The target is peptidyl-prolyl cis-trans isomerase.

Target sequence: MANPTALLETSLGNIKVELFADKMPLTAGNFVKLAKSGFYDGLHFHRVIDGFMLQFGCPHSKDPNSGRAGTGDGPDGTIKDEHPADAKLSNEPGTLSMANTGAPNSGSCQFFINTVNNSYLDWFTPGPSKHPVFGKVIEGMDVVKKIEKVRTRDDRPIEPVRMNKITVTE

Starting minibinder: EREEMLRYFREFLRKVAAEKPGADELTLQDIMRAAAFFQFFKRNGYELERSDFSDEEYEAALRLAEKIAEYRKENGGKEPLPPER

Backbone model:
Amino acid sequence: MANPTALLETSLGNIKVELFADKMPLTAGNFVKLAKSGFYDGLHFHRVIDGFMLQFGCPHSKDPNSGRAGTGDGPDGTIKDEHPADAKLSNEPGTLSMANTGAPNSGSCQFFINTVNNSYLDWFTPGPSKHPVFGKVIEGMDVVKKIEKVRTRDDRPIEPVRMNKITVTE
Amino acid sequence: EREEMLRYFREFLRKVAAEKPGADELTLQDIMRAAAFFQFFKRNGYELERSDFSDEEYEAALRLAEKIAEYRKENGGKEPLPPER
């Protein structure tokens, strides 16, 4: 059984990702459920930091200028942190990882795409940050790098970067 | 645990002190790592005392705190934290 893929159709181009449902069934499954329901369609990247990552998935970002963008959760609330001892996936460039509040079991609908090596965020390394990786970019890393370089104010793209549609192929 | 996380924070601070003695050598990653440590202690109600640190560690922590304050001022009050909801 092959892992699902998702086509992320953004206003700056398309990004195709593999979702590690085989090793991260809870986390990848949560993404698939939300994507298939249309939850992510029309949302915007609300936090973009050159040399770090692109953050997405807040329902309040439907309005790209909302002051609440970044604070929202999905309709089913939070999911448990998935820390499988046999799948220590590092926050390497091109990986998709879960955003959280810093507290255990606080991931929900928001995720980020790493644009550089951010291994200090790994749940299995020393430190306070524990962000589980659940997917990776397999096509469109050039689009990821294009989004990384947009002009921002307070880390928010000045010209909104919209997720027009996410299509999951299982 | 407070003591385990304090040990990790002190290890990080010693590395910063040894490798990046000037404030202008601190990277965005260094600042975000420091902010995550500070947030952990604050969120859990763990007080940090001056006696928890050597002089070298404390000086590095002050430089990082200053850069966090600069980031906050330049970014509309936002903290330089890891991906957060």
């Amino acid at each position: 059984m092959a892992n699902p893929t998702a086509l992320l159709e953004t206003s700056l181009g398309n990004i195709k990702v593999e979702l590690f449902a085989d090793k991260m069934p809870l986390t990848a499954g949560n993404f698939v459920k939300l994507a298939k329901s249309g939850f992510y369609d029309g949302l915007h990247f609300h936090r973009v930091i050159d040399g770090f990552m692109l953050q997405f998935g807040c329902p309040h970002s439907k309005d790209p200028n909302s002051g609440r963008a970044g604070t929202g959760d999905g309709p089913d609330g939070t999911i448990k942190d998935e820390h499988p001892a046999d799948a220590k996936l590092s926050n390497e460039p091109g990986t998709l990882s879960m955003a959280n509040t810093g507290a255990p079991n606080s991931g929900s609908c928001q995720f980020f795409i790493n644009t550089v090596n951010n291994s200090y965020l790994d749940w299995f390394t020393p430190g306070p940050s524990k962000h589980p990786v659940f997917g990776k970019v397999i096509e469109g890393m050039d689009v990821v790098k294009k989004i990384e370089k947009v002009r921002t104010r307070d880390d928010r793209p000045i010209e909104p970067v919209r997720m027009n549609k996410i299509t999951v192929t299982e | 645990e407070r003591e385990e996380m304090l040990r990790y924070f002190r290890e990080f601070l010693r590395k910063v002190a040894a490798e990046k003695p000037g404030a202008d050598e601190l990277t965005l990653q260094d600042i975000m790592r420091a902010a995550a440590f500070f947030q952990f202690f604050k969120r859990n109600g763990y007080e940090l005392e001056r006696s928890d640190f050597s002089d070298e560690e404390y000086e590095a922590a002050l430089r990082l705190a200053e850069k966090i304050a600069e980031y906050r001022k330049e970014n509309g009050g936002k903290e330089p934290l890891p991906p957060e909801r």

The structures, and every judgment that an edit strengthens, weakens or preserves binding, are computed rather than measured.

The first mutant pairs M32Y with N75H, and is predicted to bind more loosely than the starting design, which remains the current lead. On binder helix 2, M32 rests against target F52, while tyrosine also reaches I49 and Y120. Loop position 75 only grazes target D154 and D155 with either side chain. Binder R85 loses its packing against target N100, so the larger ring may disturb the fit, though neither edit is isolated.

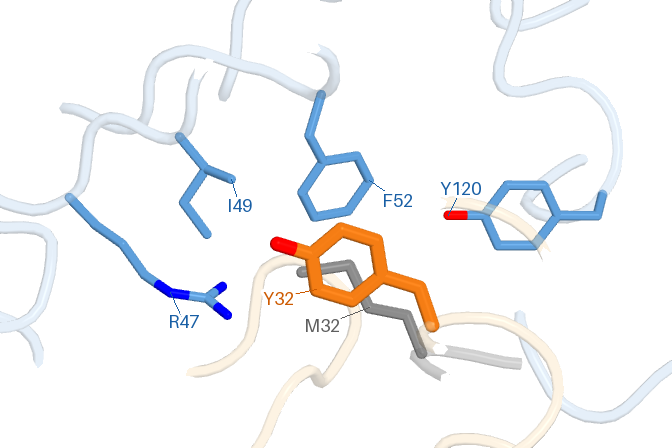
M32Y beside target I49, F52 and Y120, with the old side chain gray, the new one orange and target residues blue. Throughout, dashed lines are the polar contacts of just the one model drawn; the discussion ignores those that don't recur across predictions.

For A36L with P83L, the computed call is much worse. In the binder's tail, P83 nestles against target F52, M53 and F112 and makes a backbone hydrogen bond with N100. Leucine keeps F112 but trades the rest for Q55 and H131, suggesting that the pocket prefers proline's compact ring. On helix 2, L36 reaches target Y120 where alanine only skimmed P128 and S129, but this does not rescue the pair.

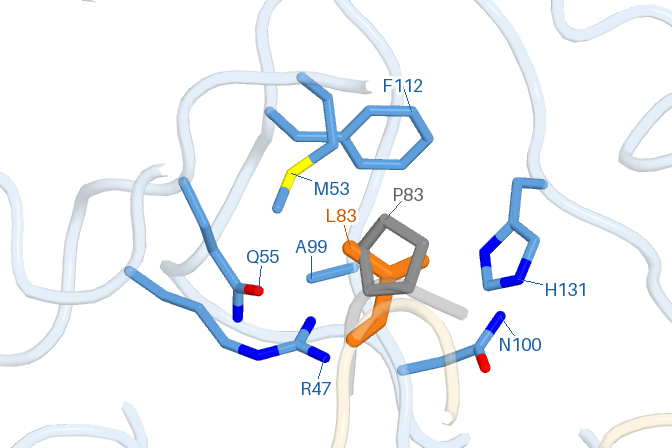
P83L among target M53, Q55, N100, F112 and H131.

The mutant carrying M5Q and E79Y is classed as about neutral for predicted affinity. On helix 1, M5 lies against target G127 and P128; glutamine keeps P128 and hydrogen-bonds to the G127 backbone, plausibly an even trade. In the tail, E79 hardly meets target R47, and tyrosine finds no lasting partner. Neither edit is kept.

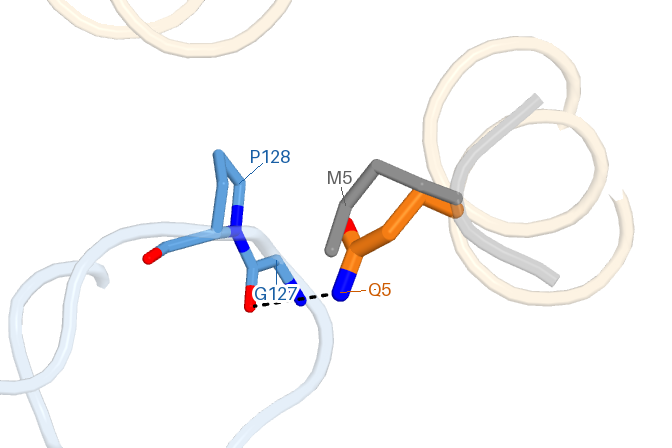
M5Q next to target G127 and P128.

All told, the R43D and Y71K mutant is expected to bind far more weakly. R43 on helix 2 leans on target G102, and Y71 on helix 3 hydrogen-bonds to target D155. Neither replacement holds a stable contact, and binder P83 also loses its backbone bond to target N100. Either edit could account for the drop.

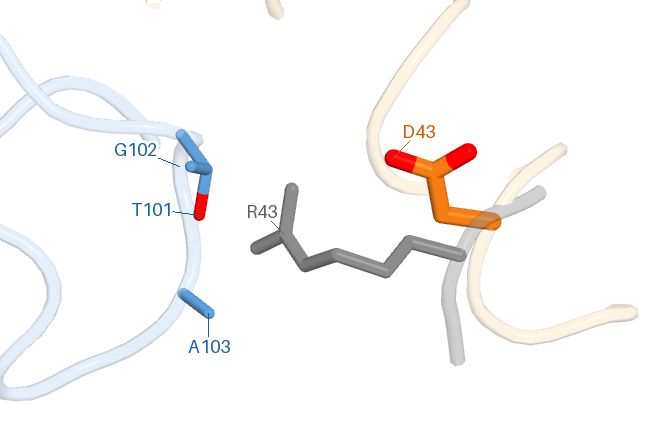
R43D near target T101, G102 and A103.

Next come Q29F and R43Y, both on helix 2, giving a far looser predicted binder than the current lead. The original residues touch target Y120 and G102, respectively. The mutant cannot be placed reliably on the target, so there are no new contacts to explain the result.

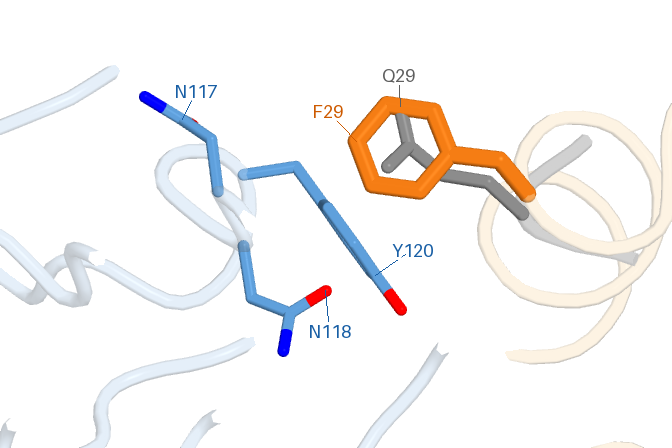
Q29F with target N117, N118 and Y120.

For E84Y with R85K, at the tip of the tail, the prediction is better, and both edits enter the current lead. Tyrosine preserves the backbone bond to target Q55 and the contact with T101, and adds packing against G102 and H131. Lysine gives up target Q110 but retains arginine's salt bridge to D73 and its bonds to the N100 and S106 backbones. The added aromatic surface may explain the gain, but the edits are tested only together.

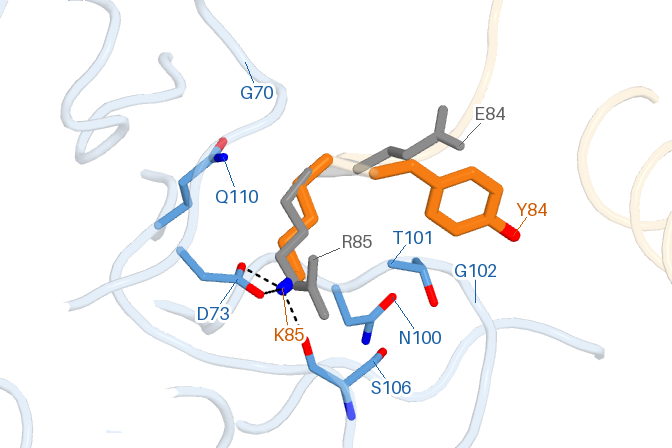
R85K and E84Y with target D73, N100, T101, G102 and S106.

The R33Q and N75R mutant is classed as enhancing predicted affinity, and becomes the current lead. Position 33 on helix 2 lies against target Y120 either way. In the loop, N75 merely brushes target D154 and D155, whereas arginine forms a salt bridge with D155, although binder Y71 loses its bond there. Matching this acidic patch with a positive charge is a likely benefit, but Q33 may contribute too.

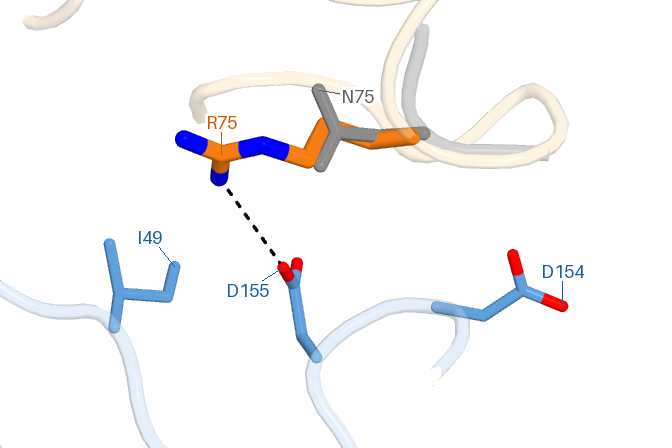
N75R near target I49, D154 and D155.

Taken together, Y8D and F37Y leave modelled binding about the same, and are not carried forward. Position 8 on helix 1 still touches target P126, and position 37 on helix 2 still covers G127 and P128. Both replacements seem able to do the old job.

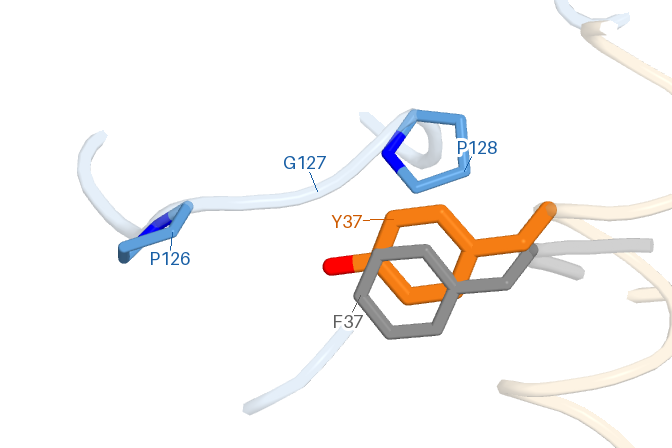
F37Y beside target P126, G127 and P128.

With Q33R and R75M, the resulting binder is predicted to be much looser than the current lead. Restoring R33 keeps the contact with target Y120, while uncharged M75 forfeits the salt bridge to target D155. This supports a role for the charge, with the caveat that position 33 again changes alongside it, and binder Q29 switches its hydrogen bond from the backbone of target G51 to that of N117.

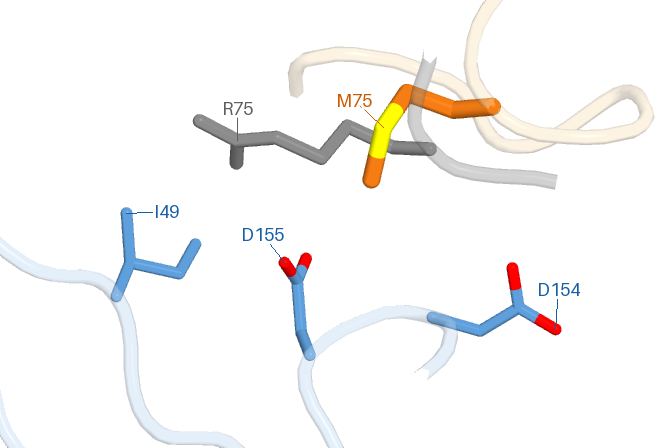
R75M near target I49, D154 and D155.

For Y8D with M32I, the computed verdict is better, and both join the current lead. D8 keeps tyrosine's contact with target P126 and this time also hydrogen-bonds to the G127 backbone. I32 retains target F52 and Y120 while releasing I49, and binder Y71 regains its bond to target D155. Since Y8D made little difference alongside F37Y, it is tempting to credit isoleucine's compact, branched shape, but no mutant tests it alone.

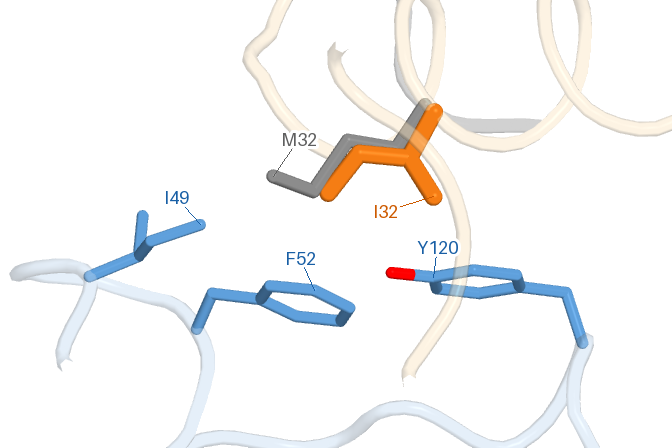
M32I with target I49, F52 and Y120.

The M5V and P83V mutant falls among those that sharply reduce predicted affinity. The shorter V5 leaves target G127 and scarcely reaches P128. V83 loses proline's packing against target F52, M53, F112, L121 and H131, along with the N100 bond, and takes over the backbone bond to Q55 from binder Y84. As with leucine, hydrophobicity alone appears to be no substitute for the ring.

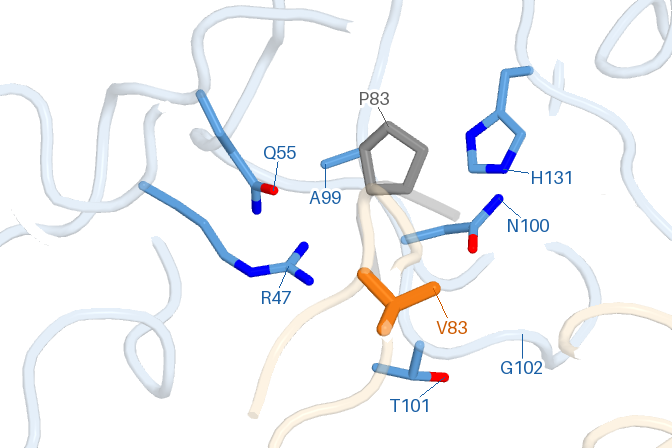
P83V among target R47, Q55, N100 and H131.

Overall, the I32L and L81V mutant is computed to bind much more weakly. L32 keeps target F52 but loses Y120, while tail position 81 holds its backbone bond to target R47 with either residue. These modest changes do not explain so large a drop, though altered branching might affect helix packing or the tail's conformation.

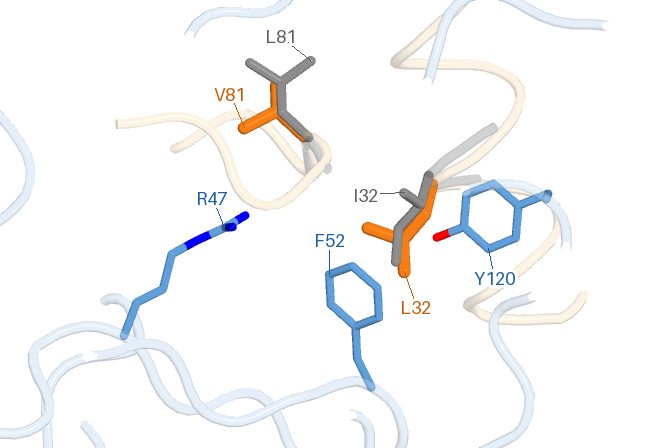
I32L and L81V with target R47, F52 and Y120.

Combining Q29Y and P82Y gives a far looser predicted binder than the current lead. Q29 normally bonds to the backbone of target G51 and touches Y120, while P82 in the tail bonds through its backbone to target R47 and rests on L121. No trustworthy arrangement emerges for the mutant, so crowding by the tyrosines is only a guess.

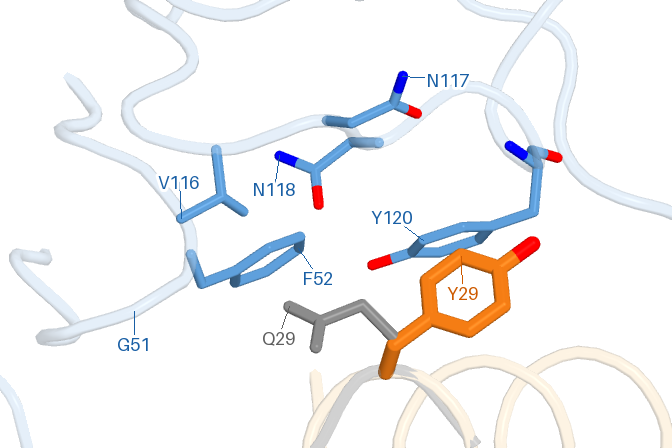
Q29Y, overlaid on the earlier design's pose, near target G51, F52, N117 and Y120.

For R43L with P82Y, the predicted outcome is much worse. Leucine still touches target G102 but cannot supply arginine's hydrogen bonds to the T101 and G102 backbones. Y82 keeps the bond to target R47 but loses L121, and neighbouring binder P83 loses target M53 and N100. The tail seems less well seated, and either edit could be responsible.

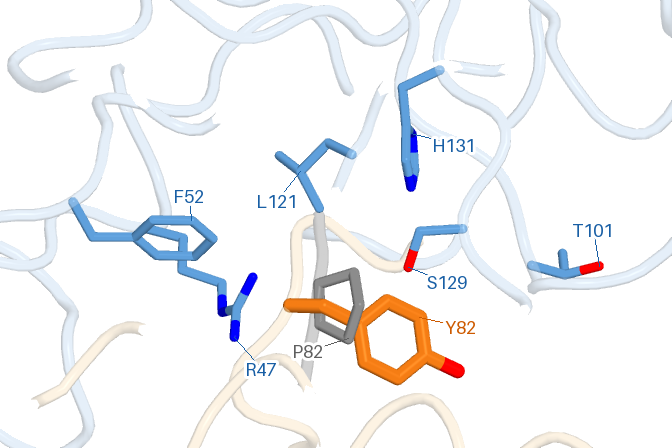
P82Y among target R47, F52, L121 and H131.

The mutant with E79K and K85S is classed as lowering predicted affinity. Where E79 grazed target R47, lysine puts a positive charge near target R156. Serine keeps the backbone bond to target N100 but loses the D73 salt bridge and the S106 bond. Both edits plausibly worsen the charge match, and neither is kept.

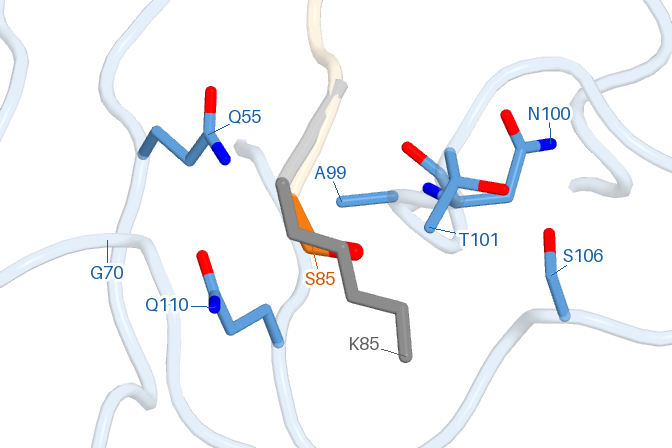
K85S with target N100, T101, S106 and Q110.

The best design carries Y8D, M32I, R33Q, N75R, E84Y and R85K. It is predicted to bind far better than the start, and its interface is modelled with confidence.

Final sequence: EREEMLRDFREFLRKVAAEKPGADELTLQDIIQAAAFFQFFKRNGYELERSDFSDEEYEAALRLAEKIAEYRKERGGKEPLPPYK

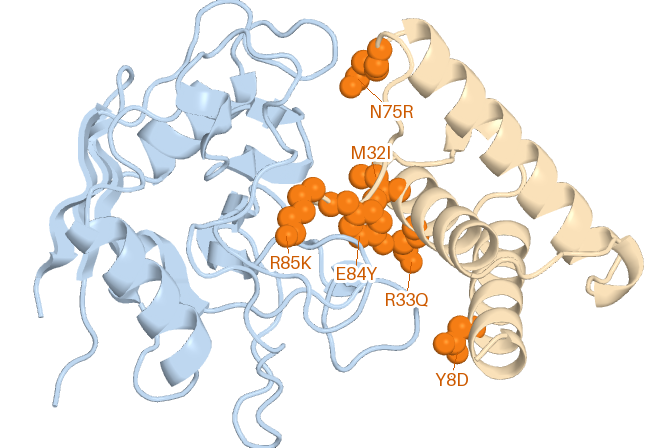
The final complex, with the target pale blue, the binder pale orange and side chains that differ from the start as orange spheres.

The predictions favor a binder whose tail, at positions 81 to 85, hydrogen-bonds through its backbone to target R47, Q55 and N100. Within that tail they favor proline at 82 against target L121, proline at 83 in the pocket of F52, M53 and F112, an aromatic ring at 84, and a positive charge at 85 for target D73. Arginine appears to suit both position 75, opposite target D155, and position 43, beside the target's T101 and G102 backbones.

On the binder's helices, the preferred combination is glutamine at 29 and 33 with isoleucine at 32, gathered around target F52 and Y120. Positions 5, 8 and 37, facing target P126 to P128, tolerate some polar replacements. Because the edits all come in pairs, the cautions are inferences: avoid replacing the prolines at 82 and 83, putting aromatic rings at 29 or 32, removing the positive side chains at 43, 75 or 85, or adding one near target R156, and do not assume that conservative swaps at 32 and 81 are harmless.